# Fitting a helical minibinder to a HEPN domain

How do you grip a protein surface where patches of hydrocarbon lie among lysines and glutamates? Nonpolar groups favor burial, charges need water or a partner, and a binder has to satisfy both within a few helical turns. Our target posing this problem is a HEPN domain-containing protein from Chitinophaga.

Target sequence: MSNAPSFKEKANQNLISAKLLIDKHIYCSSVHCSFYYCLQNLLHVLFTKKKYDKAQFIADTKNNNTGTHLQASKLIGIEIAKVNMEDYKWYQKHFPELKKLREKADYSDEFIAQEEVHEALNKAQSIATLVNKI

Starting minibinder, 82 residues: NDDDEDYEALLELLADLQIAMNKLSEEAKASRSDKAAKKKLEKEIKKLAKEVRSSPAYKKYHGDVDEIVSEVLDILAEIQNQ

Modelled complex:
């Protein structure tokens, strides 16, 4: 019997969806999927490779008064910096930009331009590559 | 070892500083900003910047870390002058 989908498997489904949605010119939903591809790779690395405790992670989001996205980004940033400070600086610039694109896609009344949908996909893939090698 | 622990403590402070700045930036852009929340975040950012610069690991990692801290403080000053 197969197990329930892992964060890695869910992330890959989001990547496939993001690419298909670009092909169909459904840009807002594509940006949404690109962001969650990225986020689910962060969670995969934290809980499976870096062995962070899930209960402690949830408790820390309450203690820091932060959302799940920012807490995951914080912990991944620390792990990247342990390996390479230049990659940390790159990550700290690009993850907030990707998050902002997703907020625009999900919550604004503005259209997502073609260059923005590709920016989101490219950033998400670059961040996923970076975090999976740490 | 002690150097690794000091570096991790520095990284924790730096991450907290950047989160606080992100929250302040969002509060400053909100159409219905909370003045008390904004002021609290401004004080938190100043405190965290001082803690980063006082960290035991700061001298060893000064160049890259101080570039980040200086940028945060510049953005804080711009928001306070609005």
């Amino acid at each position: 019997m197969s197990n329930a989908p892992s964060f890695k498997e869910k992330a890959n489904q989001n990547l496939i969806s993001a690419k298909l949605l670009i092909d169909k010119h459904i840009y807002c939903s594509s940006v949404h999927c690109s962001f969650y591809y990225c986020l689910q790779n962060l969670l995969h690395v934290l809980f499976t490779k870096k062995k962070y405790d899930k209960a402690q992670f949830i408790a820390d989001t309450k203690n820091n008064n932060t959302g799940t996205h920012l807490q995951a980004s914080k912990l991944i940033g620390i792990e990247i910096a342990k390996v390479n400070m230049e990659d940390y600086k790159w990550y700290q610039k690009h993850f907030p930009e990707l998050k902002k694109l997703r907020e625009k896609a999900d919550y604004s009344d503005e259209f997502i331009a073609q260059e923005e949908v590709h920016e989101a996909l490219n950033k998400a893939q670059s961040i996923a590559t970076l975090v999976n090698k740490i | 070892n002690d150097d690794d622990e000091d570096y991790e403590a520095l990284l924790e402070l730096l991450a907290d500083l950047q989160i606080a700045m992100n929250k302040l930036s969002e509060e400053a852009k909100a159409s219905r900003s909370d003045k008390a929340a904004k002021k609290k975040l401004e004080k938190e950012i100043k405190k965290l910047a001082k803690e980063v610069r006082s960290s035991p690991a700061y001298k060893k990692y000064h160049g890259d870390v101080d570039e980040i801290v200086s940028e945060v403080l510049d953005i804080l000053a711009e928001i306070q002058n609005q």

All the structures and binding outcomes we discuss are computed predictions, not experimental measurements.

The binder meets the target through its helices 1 and 3. All mutations are in the binder, and each round is compared with the best version so far, which we call the working design.

## Helix 1 along the target's helical face

We begin with Y7W, and the modelled interface deteriorates sharply. The binder's Y7 rests on target M85 and hydrogen-bonds to the backbone of target A81. With tryptophan, the binder cannot be placed reliably, perhaps because the larger ring fits this edge poorly.

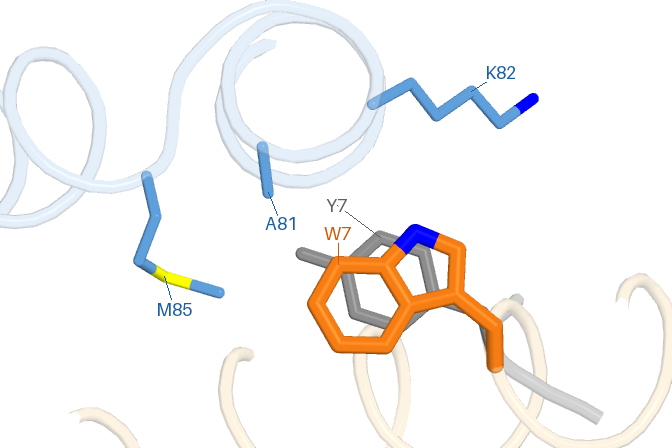
Y7W beside target A81, K82 and M85, with the old side chain gray, the new one orange and target residues blue. Here and below, any dashes link polar atoms that lie close in one sampled model; some don't hold up in repeat predictions, and the text doesn't count them.

Round 2 pairs L11W with K23W, and again the modelled interface deteriorates badly. Binder L11 sits against target I78 and A81, while binder K23 only grazes target N64, N65 and T66. No dependable pose emerges, and either tryptophan could be responsible.

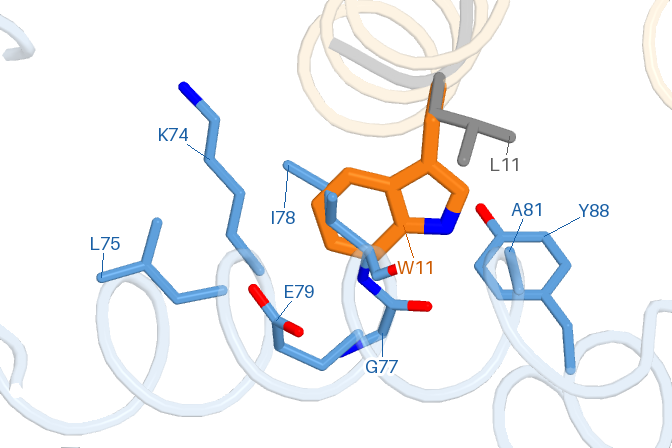
L11W, overlaid on the earlier pose, near target I78, A81 and Y88.

With Y7V and Q18E, the modelled interface holds roughly steady. The valine makes no lasting contact, and the glutamate keeps its place against target Q92 but lacks the hydrogen bond to target Y88. Binder E8 also stops packing on target K82. These contacts appear dispensable, but with no gain we keep the working design.

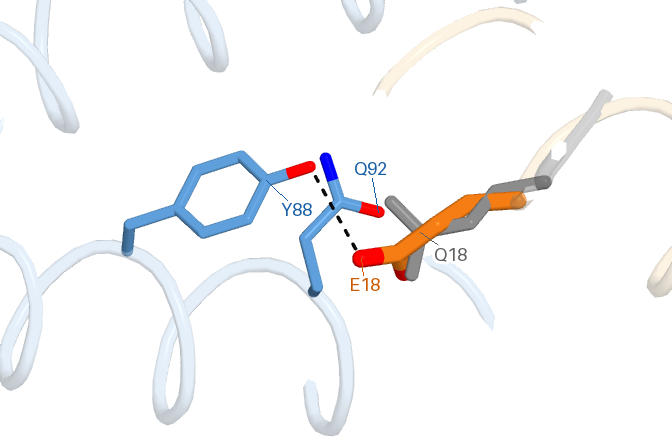
Q18E with target Y88 and Q92.

E12V with Q18V likewise leaves the modelled interface about level. Gone are the salt bridge from binder E12 to target K74, the hydrogen bond to target Y88, and binder L11's packing on target I78. Binder V18 still meets target Q92, and binder I19 gains target L70, which may compensate. Neither mutation is kept.

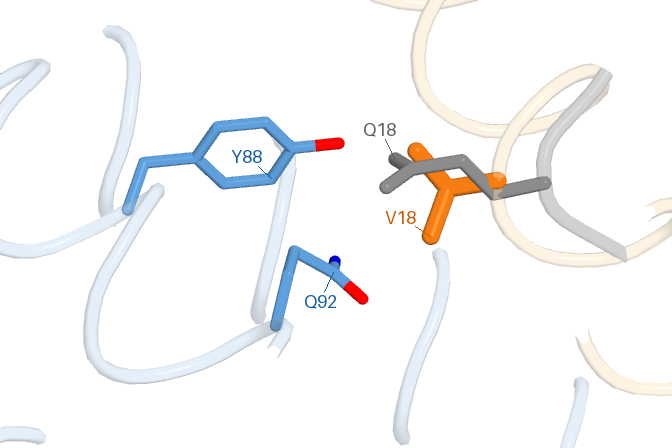
Q18V with target Y88 and Q92.

Next come D16Y and I19L, under which the modelled interface deteriorates severely. Both original residues engage target K74, the aspartate through a salt bridge and the isoleucine through packing. The variant's position is uncertain, and we cannot divide the blame.

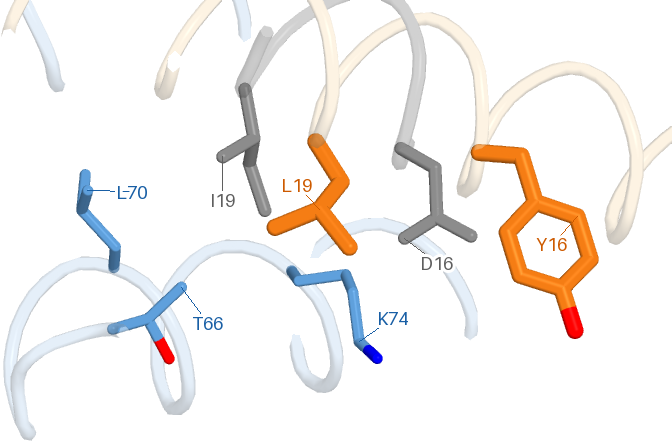
I19L and D16Y near target T66, L70 and K74.

## The binder opposite target K74, I78 and Y88

Round 6 tries L11Q alone: the modelled interface deteriorates steeply, with no convincing pose. Glutamine is close to leucine in size, but its amide needs hydrogen-bond partners, which the side chains of target I78 and A81 cannot supply. Polarity is the likely problem.

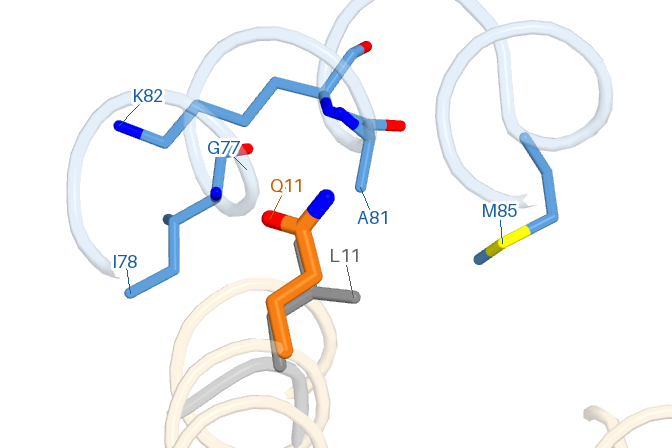
L11Q, overlaid on the earlier pose, near target I78, A81 and M85.

L11W by itself also makes the modelled interface deteriorate greatly, leaving the placement unresolved. So this mutation suffices for a loss like that of round 2. We infer that the patch at target I78 and A81 needs a nonpolar partner of limited size.

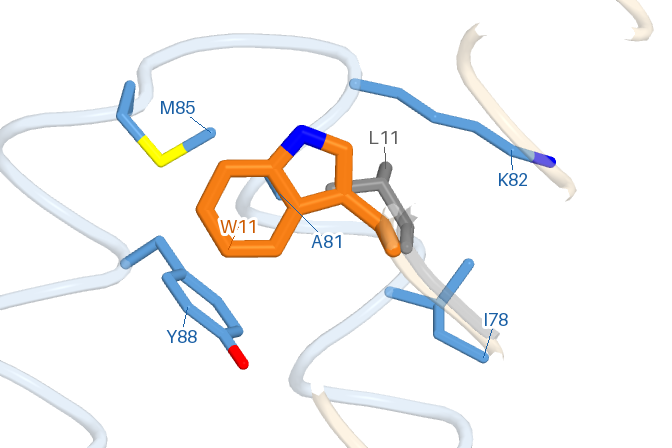
L11W, overlaid on the earlier pose, near target I78, A81, M85 and Y88.

One turn along, L14W brings a large deterioration of the modelled interface. The binder's leucine lies against target Y88. An aromatic partner might seem attractive there, but no reliable complex results, plausibly for lack of room.

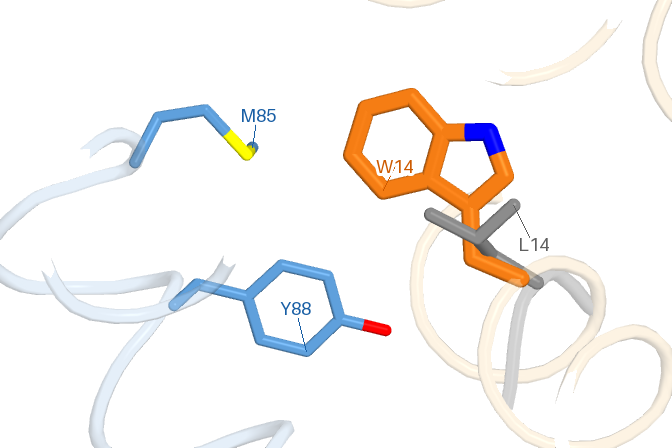
L14W with target M85 and Y88.

When we combine A15R and E67S, the modelled interface deteriorates heavily. Binder A15 tucks against target K74 and I78, and binder E67 forms a salt bridge with target K89. The pose becomes doubtful; a long cation beside a lysine or the missing acid could each explain that.

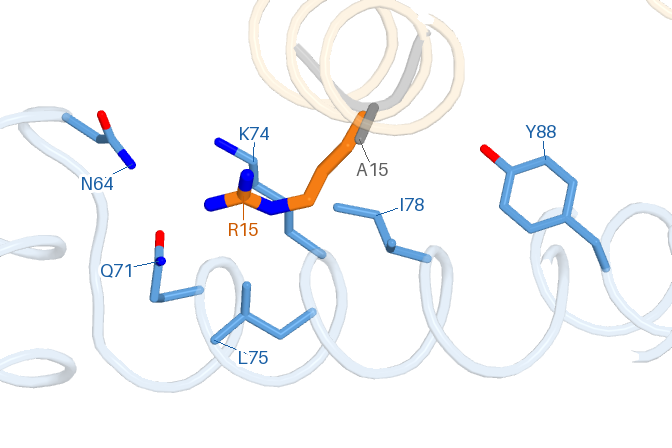
A15R, overlaid on the earlier pose, near target K74, I78 and Y88.

For A15W with D64Y, the modelled interface deteriorates, though less drastically. Binder D64 packs against target M85 and K89 and pairs with the lysine's charge, while lying near the acidic target E86. With two large rings added and no trustworthy pose, the cause stays open.

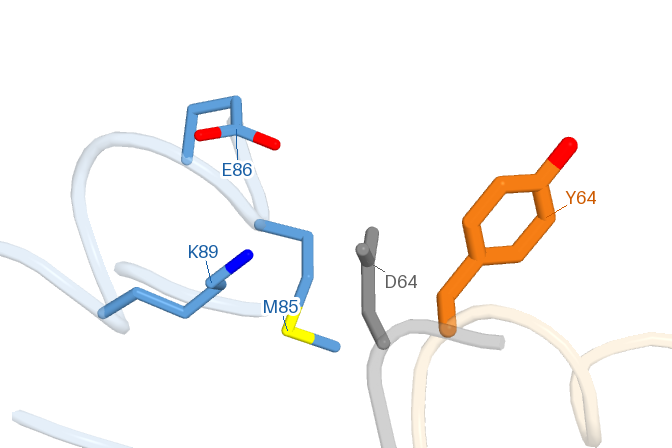
D64Y, overlaid on the earlier pose, with target M85, E86 and K89.

The single mutation D16W makes the modelled interface deteriorate too, and the binder's position is uncertain. Tryptophan cannot replace the salt bridge to target K74, so lost charge pairing is a reasonable explanation, possibly along with bulk.

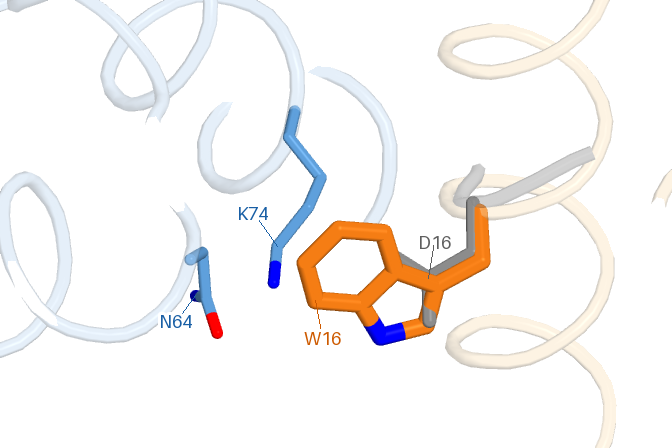
D16W near target N64 and K74.

Round 12 brings A15Q and D16V, and the modelled interface deteriorates, again without a secure pose. The pair enlarges the alanine facing target K74 and I78 and removes the neighboring acid. Both may matter, but we cannot separate them.

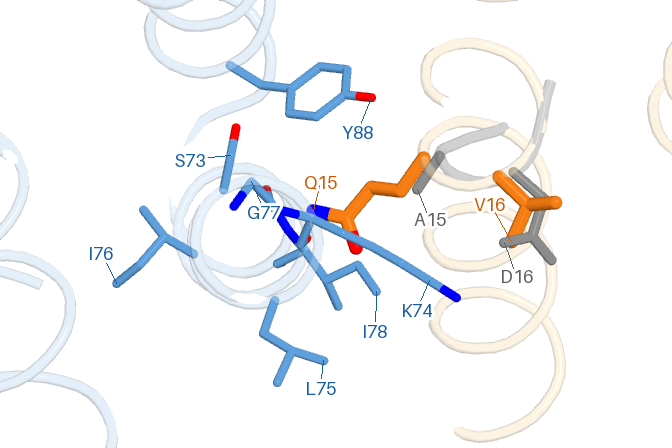
D16V and A15Q, overlaid on the earlier pose, near target K74, I78 and Y88.

## Helix 1 from target A81 to the T66 loop

With L11I and I19L, the modelled interface improves, and this becomes the working design. Binder I11 retains target I78 and A81, while position 19 trades target K74 for the nonpolar L70. Binder N22 also reaches target L70, and binder K23 packs against target T66 and hydrogen-bonds to it. Meanwhile, binder E8 and E12 lose their salt bridges to target K82 and K74.

Both mutations merely rearrange hydrocarbon, so a subtle reseating of the helix seems likely, though neither earns the credit alone. The result also turns suspicion in round 5 toward D16Y.

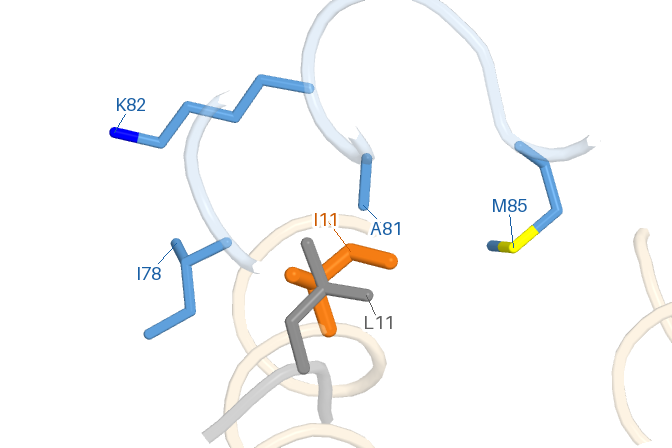
L11I with target I78, A81, K82 and M85.

We follow with E12K and E67N, and the modelled interface deteriorates dramatically. Binder E12 now only brushes target I78, whereas binder E67 still pairs with target K89. There is no firm pose to inspect, but both mutations remove negative charge opposite a lysine-rich surface.

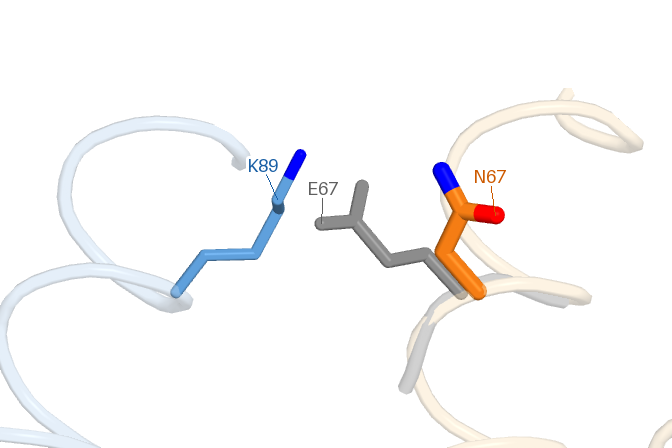
E67N, overlaid on the earlier pose, with target K89.

I11W with K23L produces a major deterioration of the modelled interface and no credible placement. Tryptophan again confronts target I78 and A81. Leucine, for its part, cannot make the side-chain hydrogen bonds available to binder K23, which bonds to target T66 and the backbone of target N64.

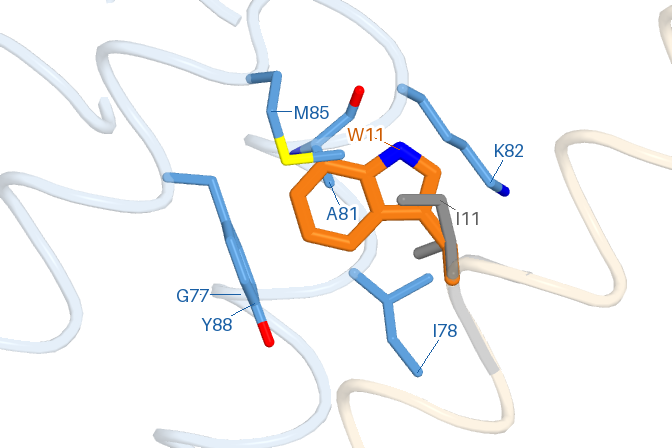
I11W, overlaid on the earlier pose, near target I78, A81, M85 and Y88.

## Helix 3 and the flanks of helix 1

Under N22L and V65K, the modelled interface deteriorates sharply, and the pose is unreliable. Binder N22 packs on target L70, where leucine would seem suitable, and binder V65 scarcely reaches target M85. These contacts do not explain so large a loss.

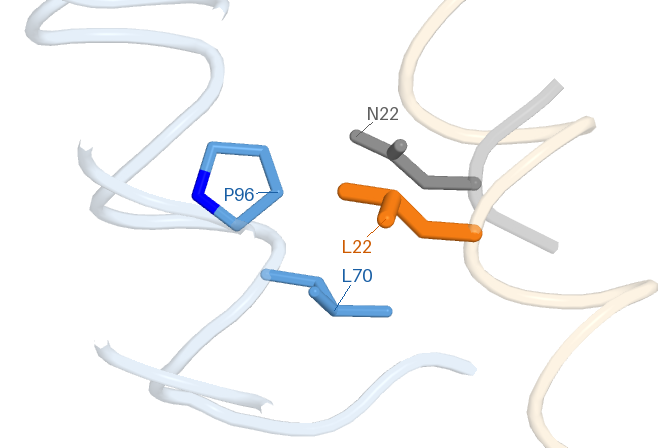
N22L near target L70 and P96.

Round 17 combines Y7W with E67Q, and the modelled interface deteriorates. The tryptophan only skims target A81 and K82, giving up tyrosine's backbone hydrogen bond and its packing on target M85. The glutamine reduces the salt bridge with target K89 to a hydrogen bond. Binder E26 gains packing on target L70, evidently too little to compensate.

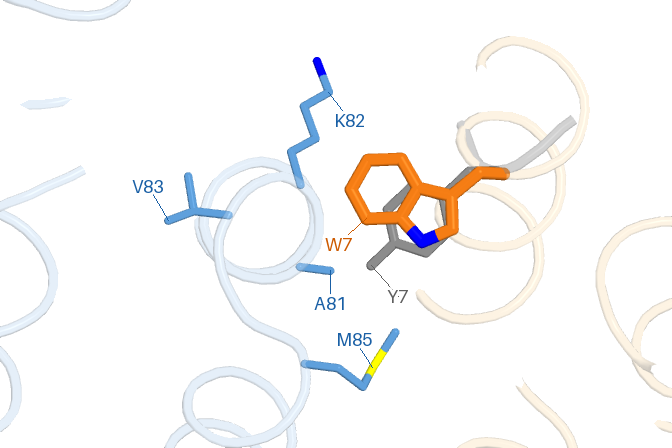
Y7W near target A81, K82 and M85.

After K29S and E71Q, the modelled interface improves, and we carry both forward. Serine surrenders a salt bridge with target E103, which it now hardly touches. Glutamine makes glancing contact with target K93, where the glutamate had no steady partner, and binder E26 settles against target L70. That packing may help, but the contacts do not fully account for the gain.

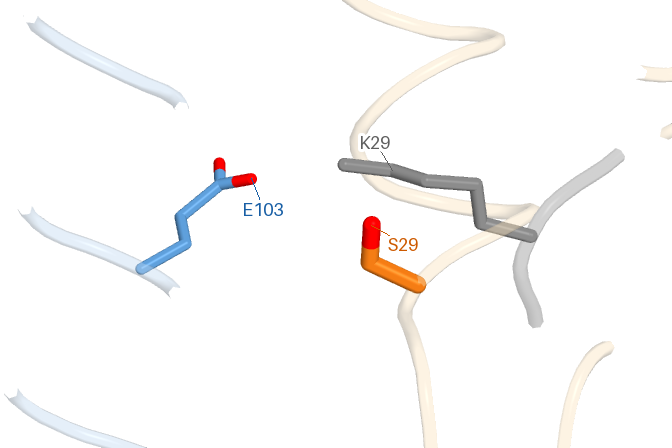
K29S beside target E103.

With D64I, the modelled interface improves greatly, and the mutation joins the working design. Aspartate offered a salt bridge to target K89 at the price of sitting near target E86. Isoleucine packs against target M85, E86 and K89, probably relieving repulsion while covering their hydrocarbon portions.

Around it, binder L14 gains target M85, and binder Q71 hydrogen-bonds to the backbone of target K89. The costs are binder Q18's hydrogen bond to target Q92 and a closer approach of binder E67 to target E86.

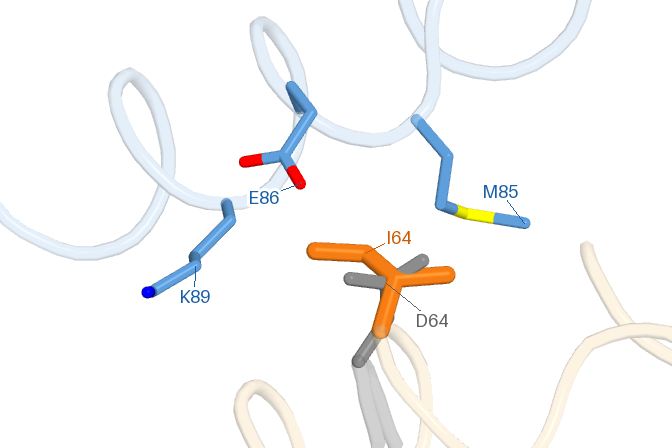
D64I with target M85, E86 and K89.

## What this surface asks of a binder

The best design overall carries L11I, I19L, K29S, D64I and E71Q. Its interface is modelled with confidence and is predicted to be far better than the starting one.

Final sequence: NDDDEDYEALIELLADLQLAMNKLSEEASASRSDKAAKKKLEKEIKKLAKEVRSSPAYKKYHGIVDEIVSQVLDILAEIQNQ

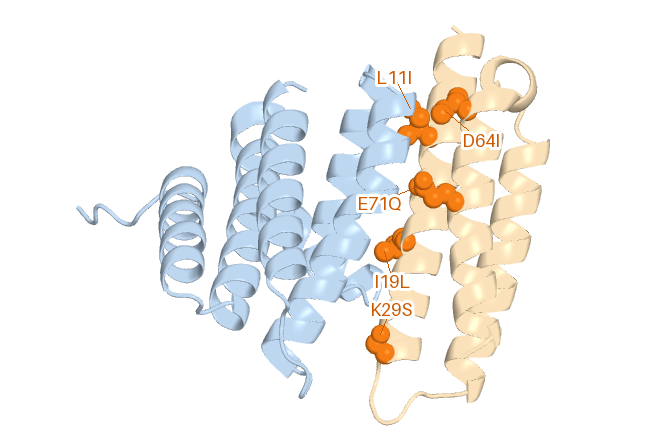
The final complex, with the target pale blue, the binder pale orange and side chains that differ from the start as orange spheres.

The predictions favor a center of medium-sized aliphatic side chains: binder I11 on target I78 and A81, binder L14 and I68 on target M85 and Y88, and binder L19 on target L70. The clearest single gain is isoleucine at binder position 64, over target M85, E86 and K89. Alanine looks safest at binder position 15, although its replacements were only tried in pairs.

Around that center, the models favor binder D16 facing target K74, and retain binder E67 at target K89 and binder K23 at the target's T66 loop, though neither of those two was tested alone. Binder position 18 tolerates variety, and the salt bridges from binder positions 8, 12 and 29 appear expendable.

The predictions disfavor tryptophan at binder positions 7, 11, 14 and 16, a polar group at 11, and aspartate at 64. On this target, a well-fitted hydrocarbon is predicted to be worth more than extra bulk, and sometimes more than a salt bridge.